# Designing a minibinder against an AraC family regulator

The target is an AraC family transcriptional regulator from Pseudomonadota, possibly a single domain of it.

Target sequence: MTNKPSEQASRAEYARRINRVLNYIDAHLDQPLDGAHMADIANFSRFHFHRIFAAWMGETLGSYAQRRRLEKAAFRLSCGSKETVLETALATGFQSGEAFARAFKLKFGCTPSAWRSTTLERLKTQAATIGQPPGSQQSNPDQVSAISIRQTHARSANLRALVT

Starting binder: SLKELVEEALELVKFIKKIVKSEEKKKIMKEIEKFLKKVKKLVEVADKTEDPFMKRVMKLTKDYLRDYLANKLEKLEEEEEE

The site was largely helical. The 82-residue binder's second and third helices lay against target F75, W115 and L123, flanked by the charged R68, E71 and R122, while its first helix reached target L159 and V163.

Every structure, and every gain, loss or tie described here, was estimated by computation rather than measured. Each variant was made from, and compared with, the best design so far, called the reference.

## Variant 1: K48->R and M54->F

The calculation disfavored this pair. Binder R48, in a loop, gained contact with target I130, but F54 in helix 3 lost the methionine's contact with target T119, keeping R122 and L123. The pose shifted, and binder V39 left target F75. A rigid ring may fit poorly at 54, though neither change was tested alone.

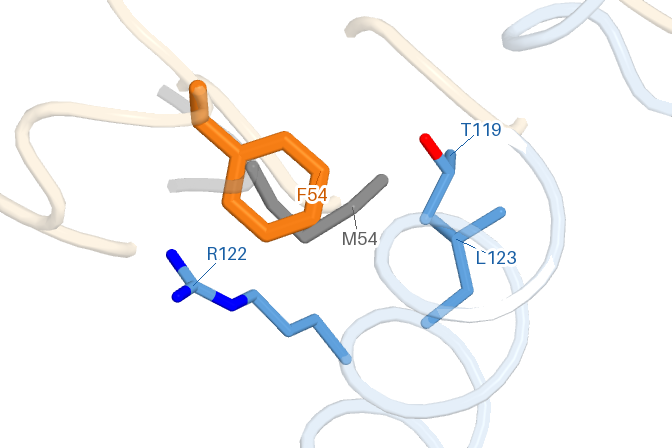
M54->F beside target T119, R122 and L123, with the old side chain gray, the new one orange and target residues blue. Dashes in these pictures mark polar contacts in a single prediction; the text counts only contacts that most of the models share.

## Variant 2: L2->I and E78->D

These changes were predicted to be neutral, although the pose moved. Binder position 2 had no stable target contact either way, and shortening the acid at 78 removed only a marginal contact with target R20.

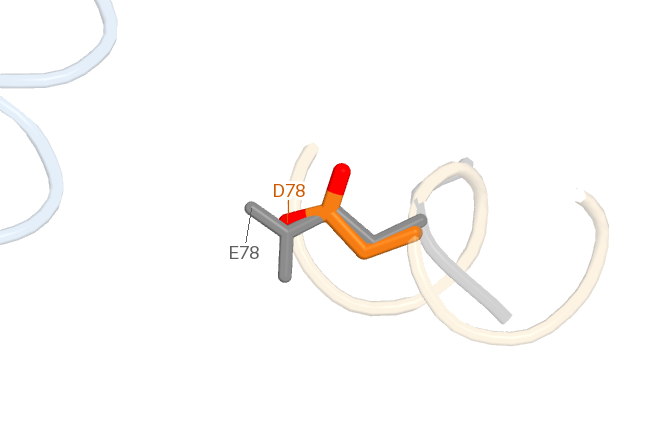
E78->D, with the old binder overlaid on the new pose and no target residue close enough to draw.

## Variant 3: L5->A, E8->F and E81->D

By the model, this variant was about as likely to bind as the reference. In a shifted pose, helix 1 gained contacts: F8 packed against target I147 and L162, and A5 grazed L162. Binder position 81 stayed clear of the target. The contacts do not explain why the added packing brought no gain.

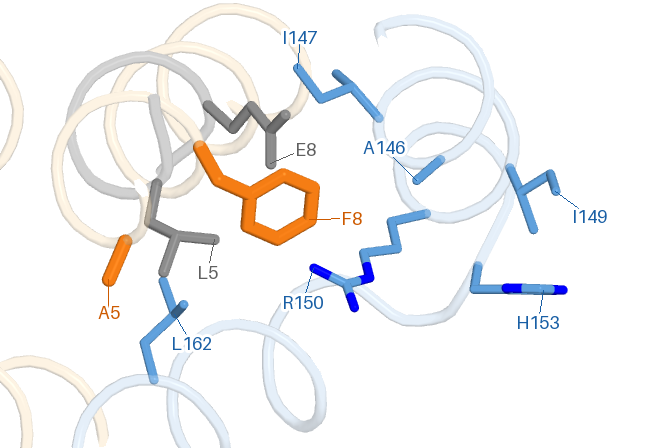
E8->F and L5->A near target I147, H153 and L162.

## Variant 4: L42->F

This single change in helix 2 was predicted to be deleterious. Both side chains packed against target L123, but the pose shifted, suggesting that the bulkier ring was harder to accommodate than leucine.

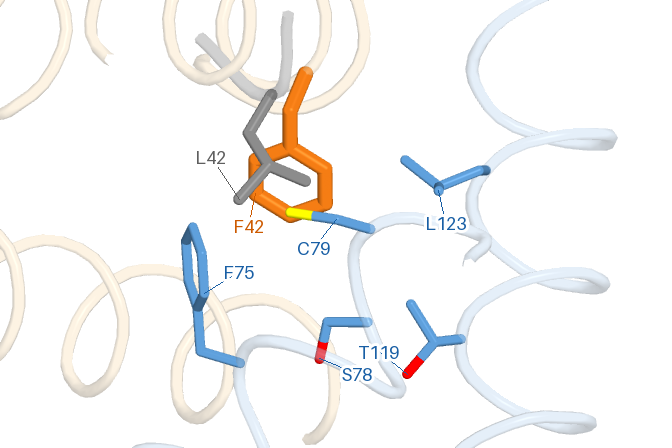
L42->F among target F75, S78, C79, T119 and L123.

## Variant 5: Y64->F and K75->R

The calculation showed no preference here. As the pose shifted, binder F64 in helix 3 kept the tyrosine's packing against target K72 and F75 but lost R68. Binder position 75 made no stable contact. The tyrosine hydroxyl therefore appeared dispensable.

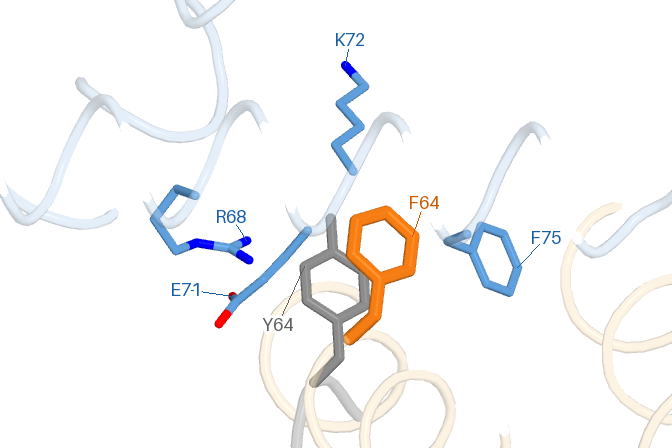
Y64->F beside target R68, E71, K72 and F75.

## Variant 6: I28->E, F35->L and E81->R

The calculation favored this combination, which became the reference. Binder L35 in helix 2 packed against target F75 as the phenylalanine had, while positions 28 and 81 had no stable contacts before or after. The pose shifted, bringing binder E8, A9 and L12 against target L162, L159 and R155, respectively. That engagement of helix 1 may explain the gain, which cannot be assigned to any one change.

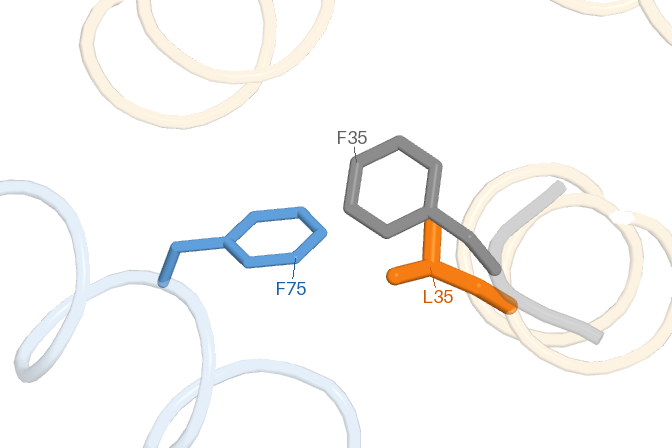
F35->L beside target F75, with the old binder overlaid on the new pose.

## Variant 7: E74->N

This change was predicted to be beneficial and was carried forward. The glutamate, late in helix 3, had only brushed target N23 and R160. Asparagine packed against target N19 and hydrogen-bonded to both N19 and R160. Its shorter amide, able to donate and accept hydrogen bonds, probably matched this polar patch better.

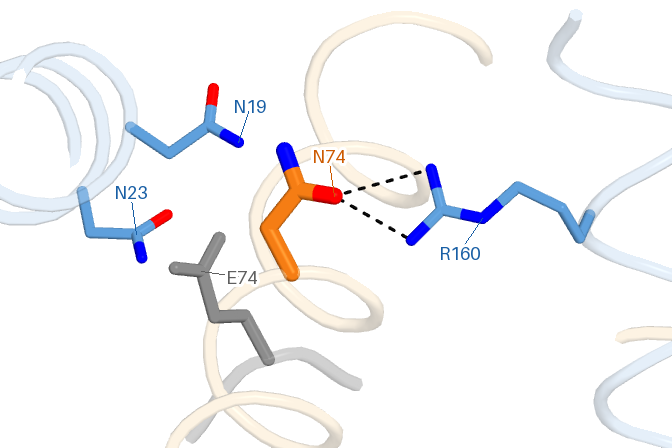
E74->N among target N19, N23 and R160.

## Variant 8: M54->F and R66->A

By the model, this variant was far less likely to bind, and it could not be placed reliably on the target. In the reference, binder M54 had packed against target T119, R122 and L123, and binder R66 against target V163. Phenylalanine at 54 again accompanied a decline, but truncating R66 may also have contributed.

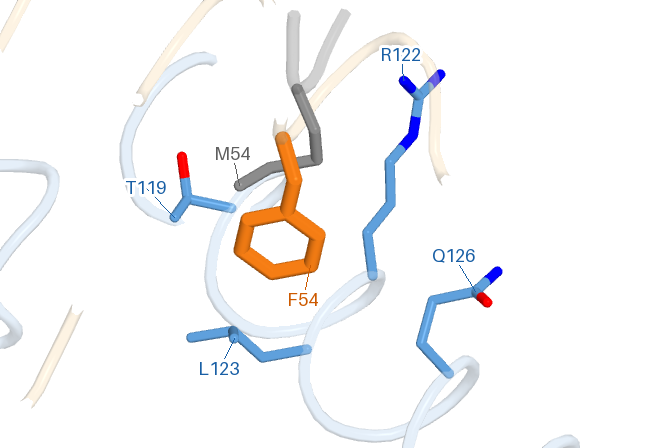
M54->F with target T119, R122, L123 and Q126.

## Variant 9: D63->R

The predicted effect was neutral, so the aspartate stayed. It had made no stable contact from helix 3, whereas arginine formed a salt bridge with target E71. Binder L60 meanwhile traded target F75 for E71. That lost hydrophobic contact, or the cost of desolvating the charges, may have offset the bridge.

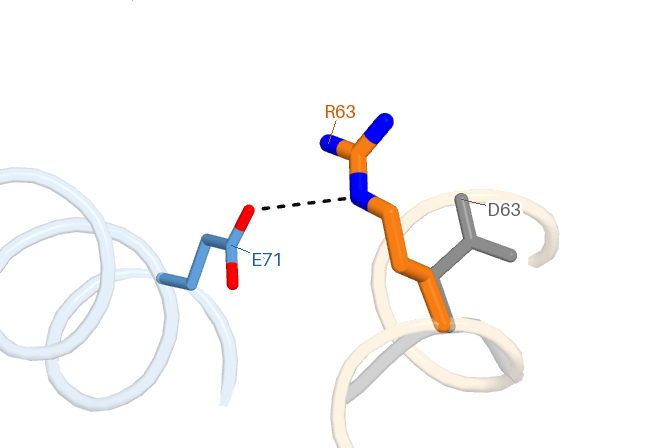
D63->R beside target E71.

## Variant 10: M54->L and L60->T

This helix 3 pair was favored by the calculation and became the reference. Binder L54 kept target R122 and L123 and exchanged T119 for Q126, while binder V57 picked up T119. The smaller T60 gave up target A74 and F75, kept F108 and gained W115. Binder Y64 also gained a backbone hydrogen bond with target R68. Compact side chains may have seated the helix better, but their separate contributions are unknown.

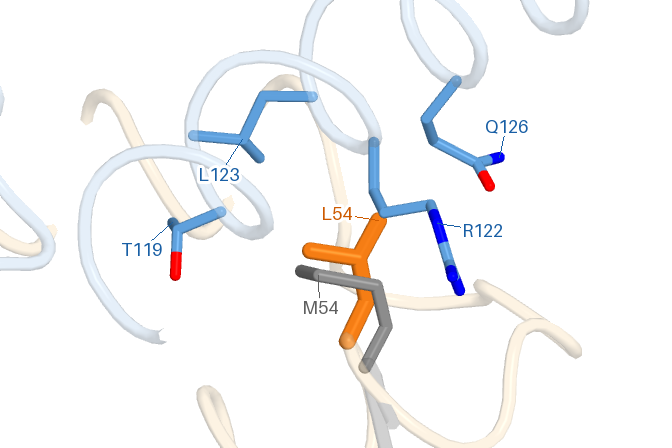
M54->L among target T119, R122, L123 and Q126.

## Variant 11: E4->V, D51->N and L73->D

These changes were predicted to be strongly deleterious, and no dependable pose emerged. Binder E4 had packed against target L162, loop residue D51 had formed a salt bridge with target R122, and L73 had rested on target S156, L159 and R160. Neutralizing the bridge and putting a charge into a packed position are both plausible causes.

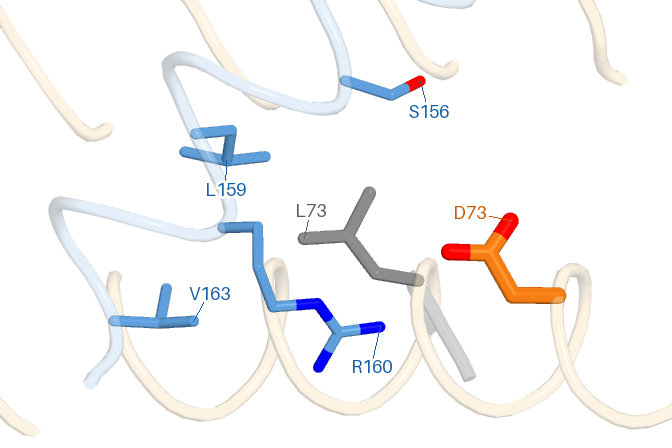
L73->D overlaid on the reference pose, near target S156, L159, R160 and V163.

## Variant 12: A46->F and F53->V

The model rated this pair less likely to bind. In helix 2, alanine had only skimmed the target, whereas F46 packed against target T119, R122 and L123. In helix 3, V53 kept target T118 but lost the ring's contacts with W115, T119 and R122. Binder T49 also lost its hydrogen bond to target Q126. The new packing apparently did not compensate, or itself crowded the interface.

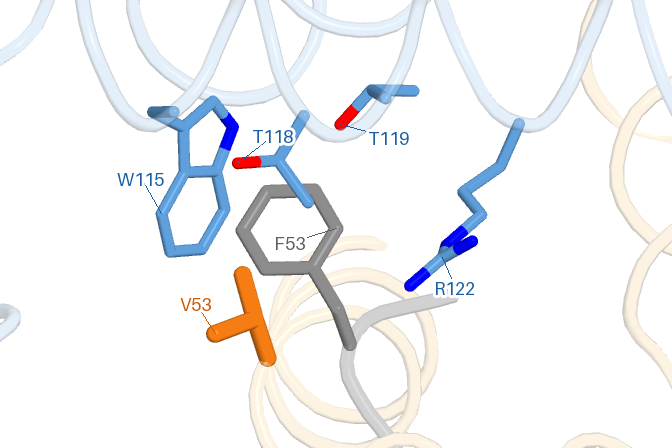
F53->V beside target W115, T118, T119 and R122.

## Variant 13: Y64->Q and K75->S

The calculation disfavored these changes. Binder Q64 still touched target E71, K72 and F75 but lost both the packing and the backbone hydrogen bond with R68. Serine at binder 75 removed only a faint contact with target N23. Since phenylalanine had been tolerated at 64, loss of the aromatic ring is the likelier cause.

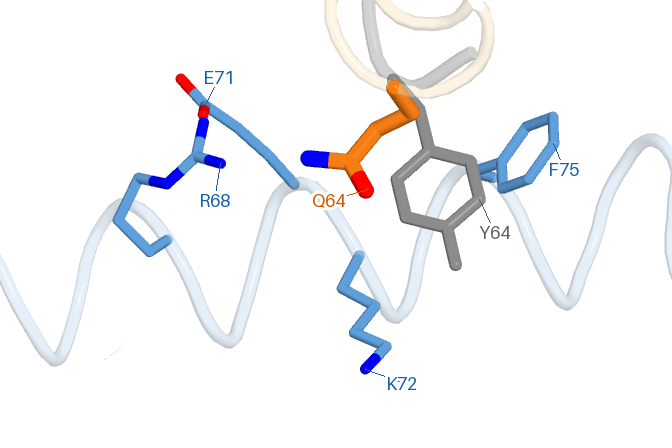
Y64->Q beside target R68, E71, K72 and F75.

## Variant 14: F15->L

This helix 1 change was predicted to be neutral. Leucine kept target Q151 and lost T152, while binder E8 gained contact with target R155. The ring seemed unnecessary here.

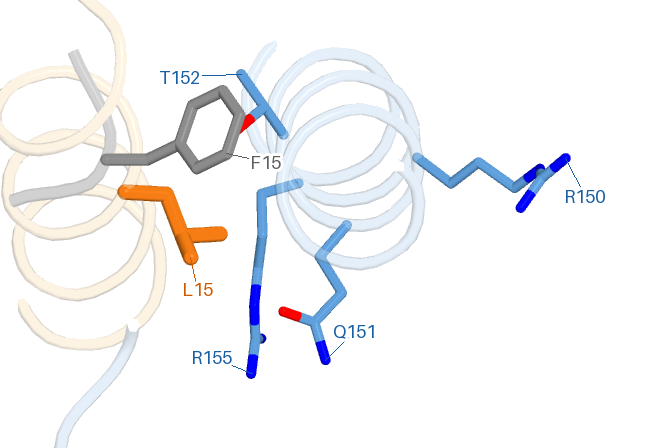
F15->L near target R150, Q151, T152 and R155.

## Variant 15: L12->N, F53->L and D67->F

This combination was strongly disfavored by the calculation. Binder N12 hydrogen-bonded to target R155 but lost T152 and S156. Binder L53 kept target W115 and T118 and gained C110, but lost T119 and R122. Binder F67 packed against target D26 and R68, forfeiting the aspartate's salt bridges with R67 and R68. The pose also shifted. The lost charge pairing may have mattered, but no change was isolated.

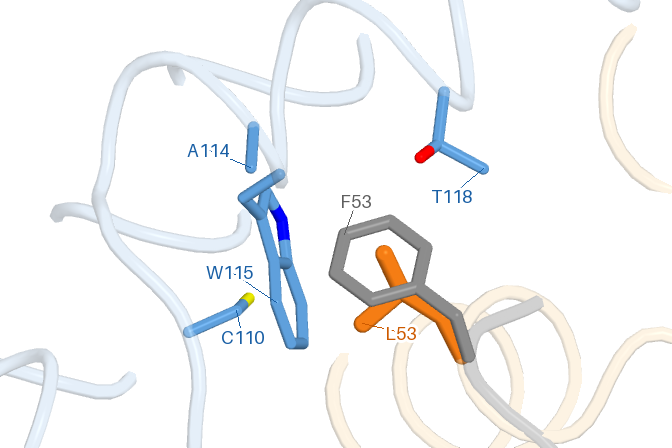
F53->L near target C110, A114, W115 and T118, with the old binder overlaid on the new pose.

## Variant 16: L5->M and L12->V

By the model, binding was neither more nor less likely, and the reference stood. Binder M5 exchanged target L162 for V163, and V12 kept only target R155. Valine lost the same neighbors as asparagine had, so those contacts alone probably did not explain the previous decline.

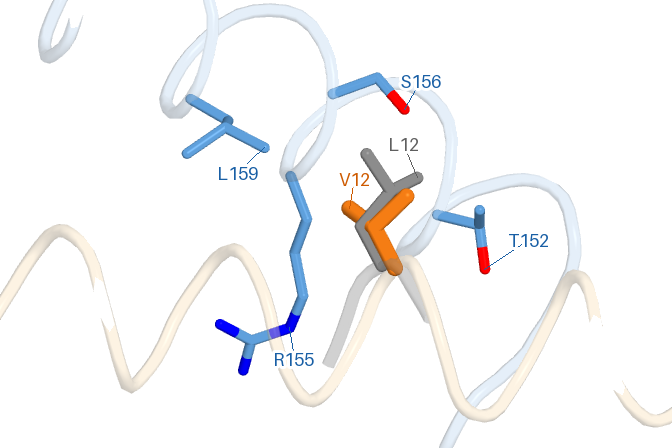
L12->V near target T152, R155, S156 and L159.

## The resulting design

The best design was variant 10, carrying I28->E, F35->L, M54->L, L60->T, E74->N and E81->R. By the model, it was far more likely to bind than the start, and its interface was predicted with confidence.

Final sequence: SLKELVEEALELVKFIKKIVKSEEKKKEMKEIEKLLKKVKKLVEVADKTEDPFLKRVMKTTKDYLRDYLANKLNKLEEEERE

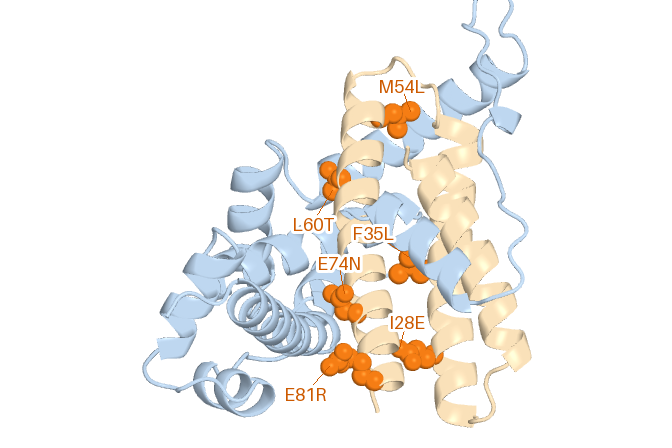
The final complex, with the target pale blue, the binder pale orange and side chains that differ from the start as orange spheres.

## What this target wants from a binder

The predictions favored compact side chains at binder L35, L42, L54 and T60, facing the surface formed by target F75, F108, W115 and L123. They supported aromatic rings at binder 53, against target W115, and 64, against target K72 and F75. Binder L73 and helix 1 covered the target helix bearing L159, with some latitude at binder 5, 12 and 15.

Among polar positions, the clearest preference was asparagine at binder 74, between target N19 and R160. The acids at binder 51 and 67, paired with target R122 and with R67 and R68, look worth keeping, though they were only changed alongside other residues.

The calculations argued against phenylalanine at binder 42 and, less directly, against phenylalanine at 54, smaller residues at 53, glutamine at 64 and aspartate at 73. An added salt bridge or hydrophobic contact did not by itself ensure better predicted binding.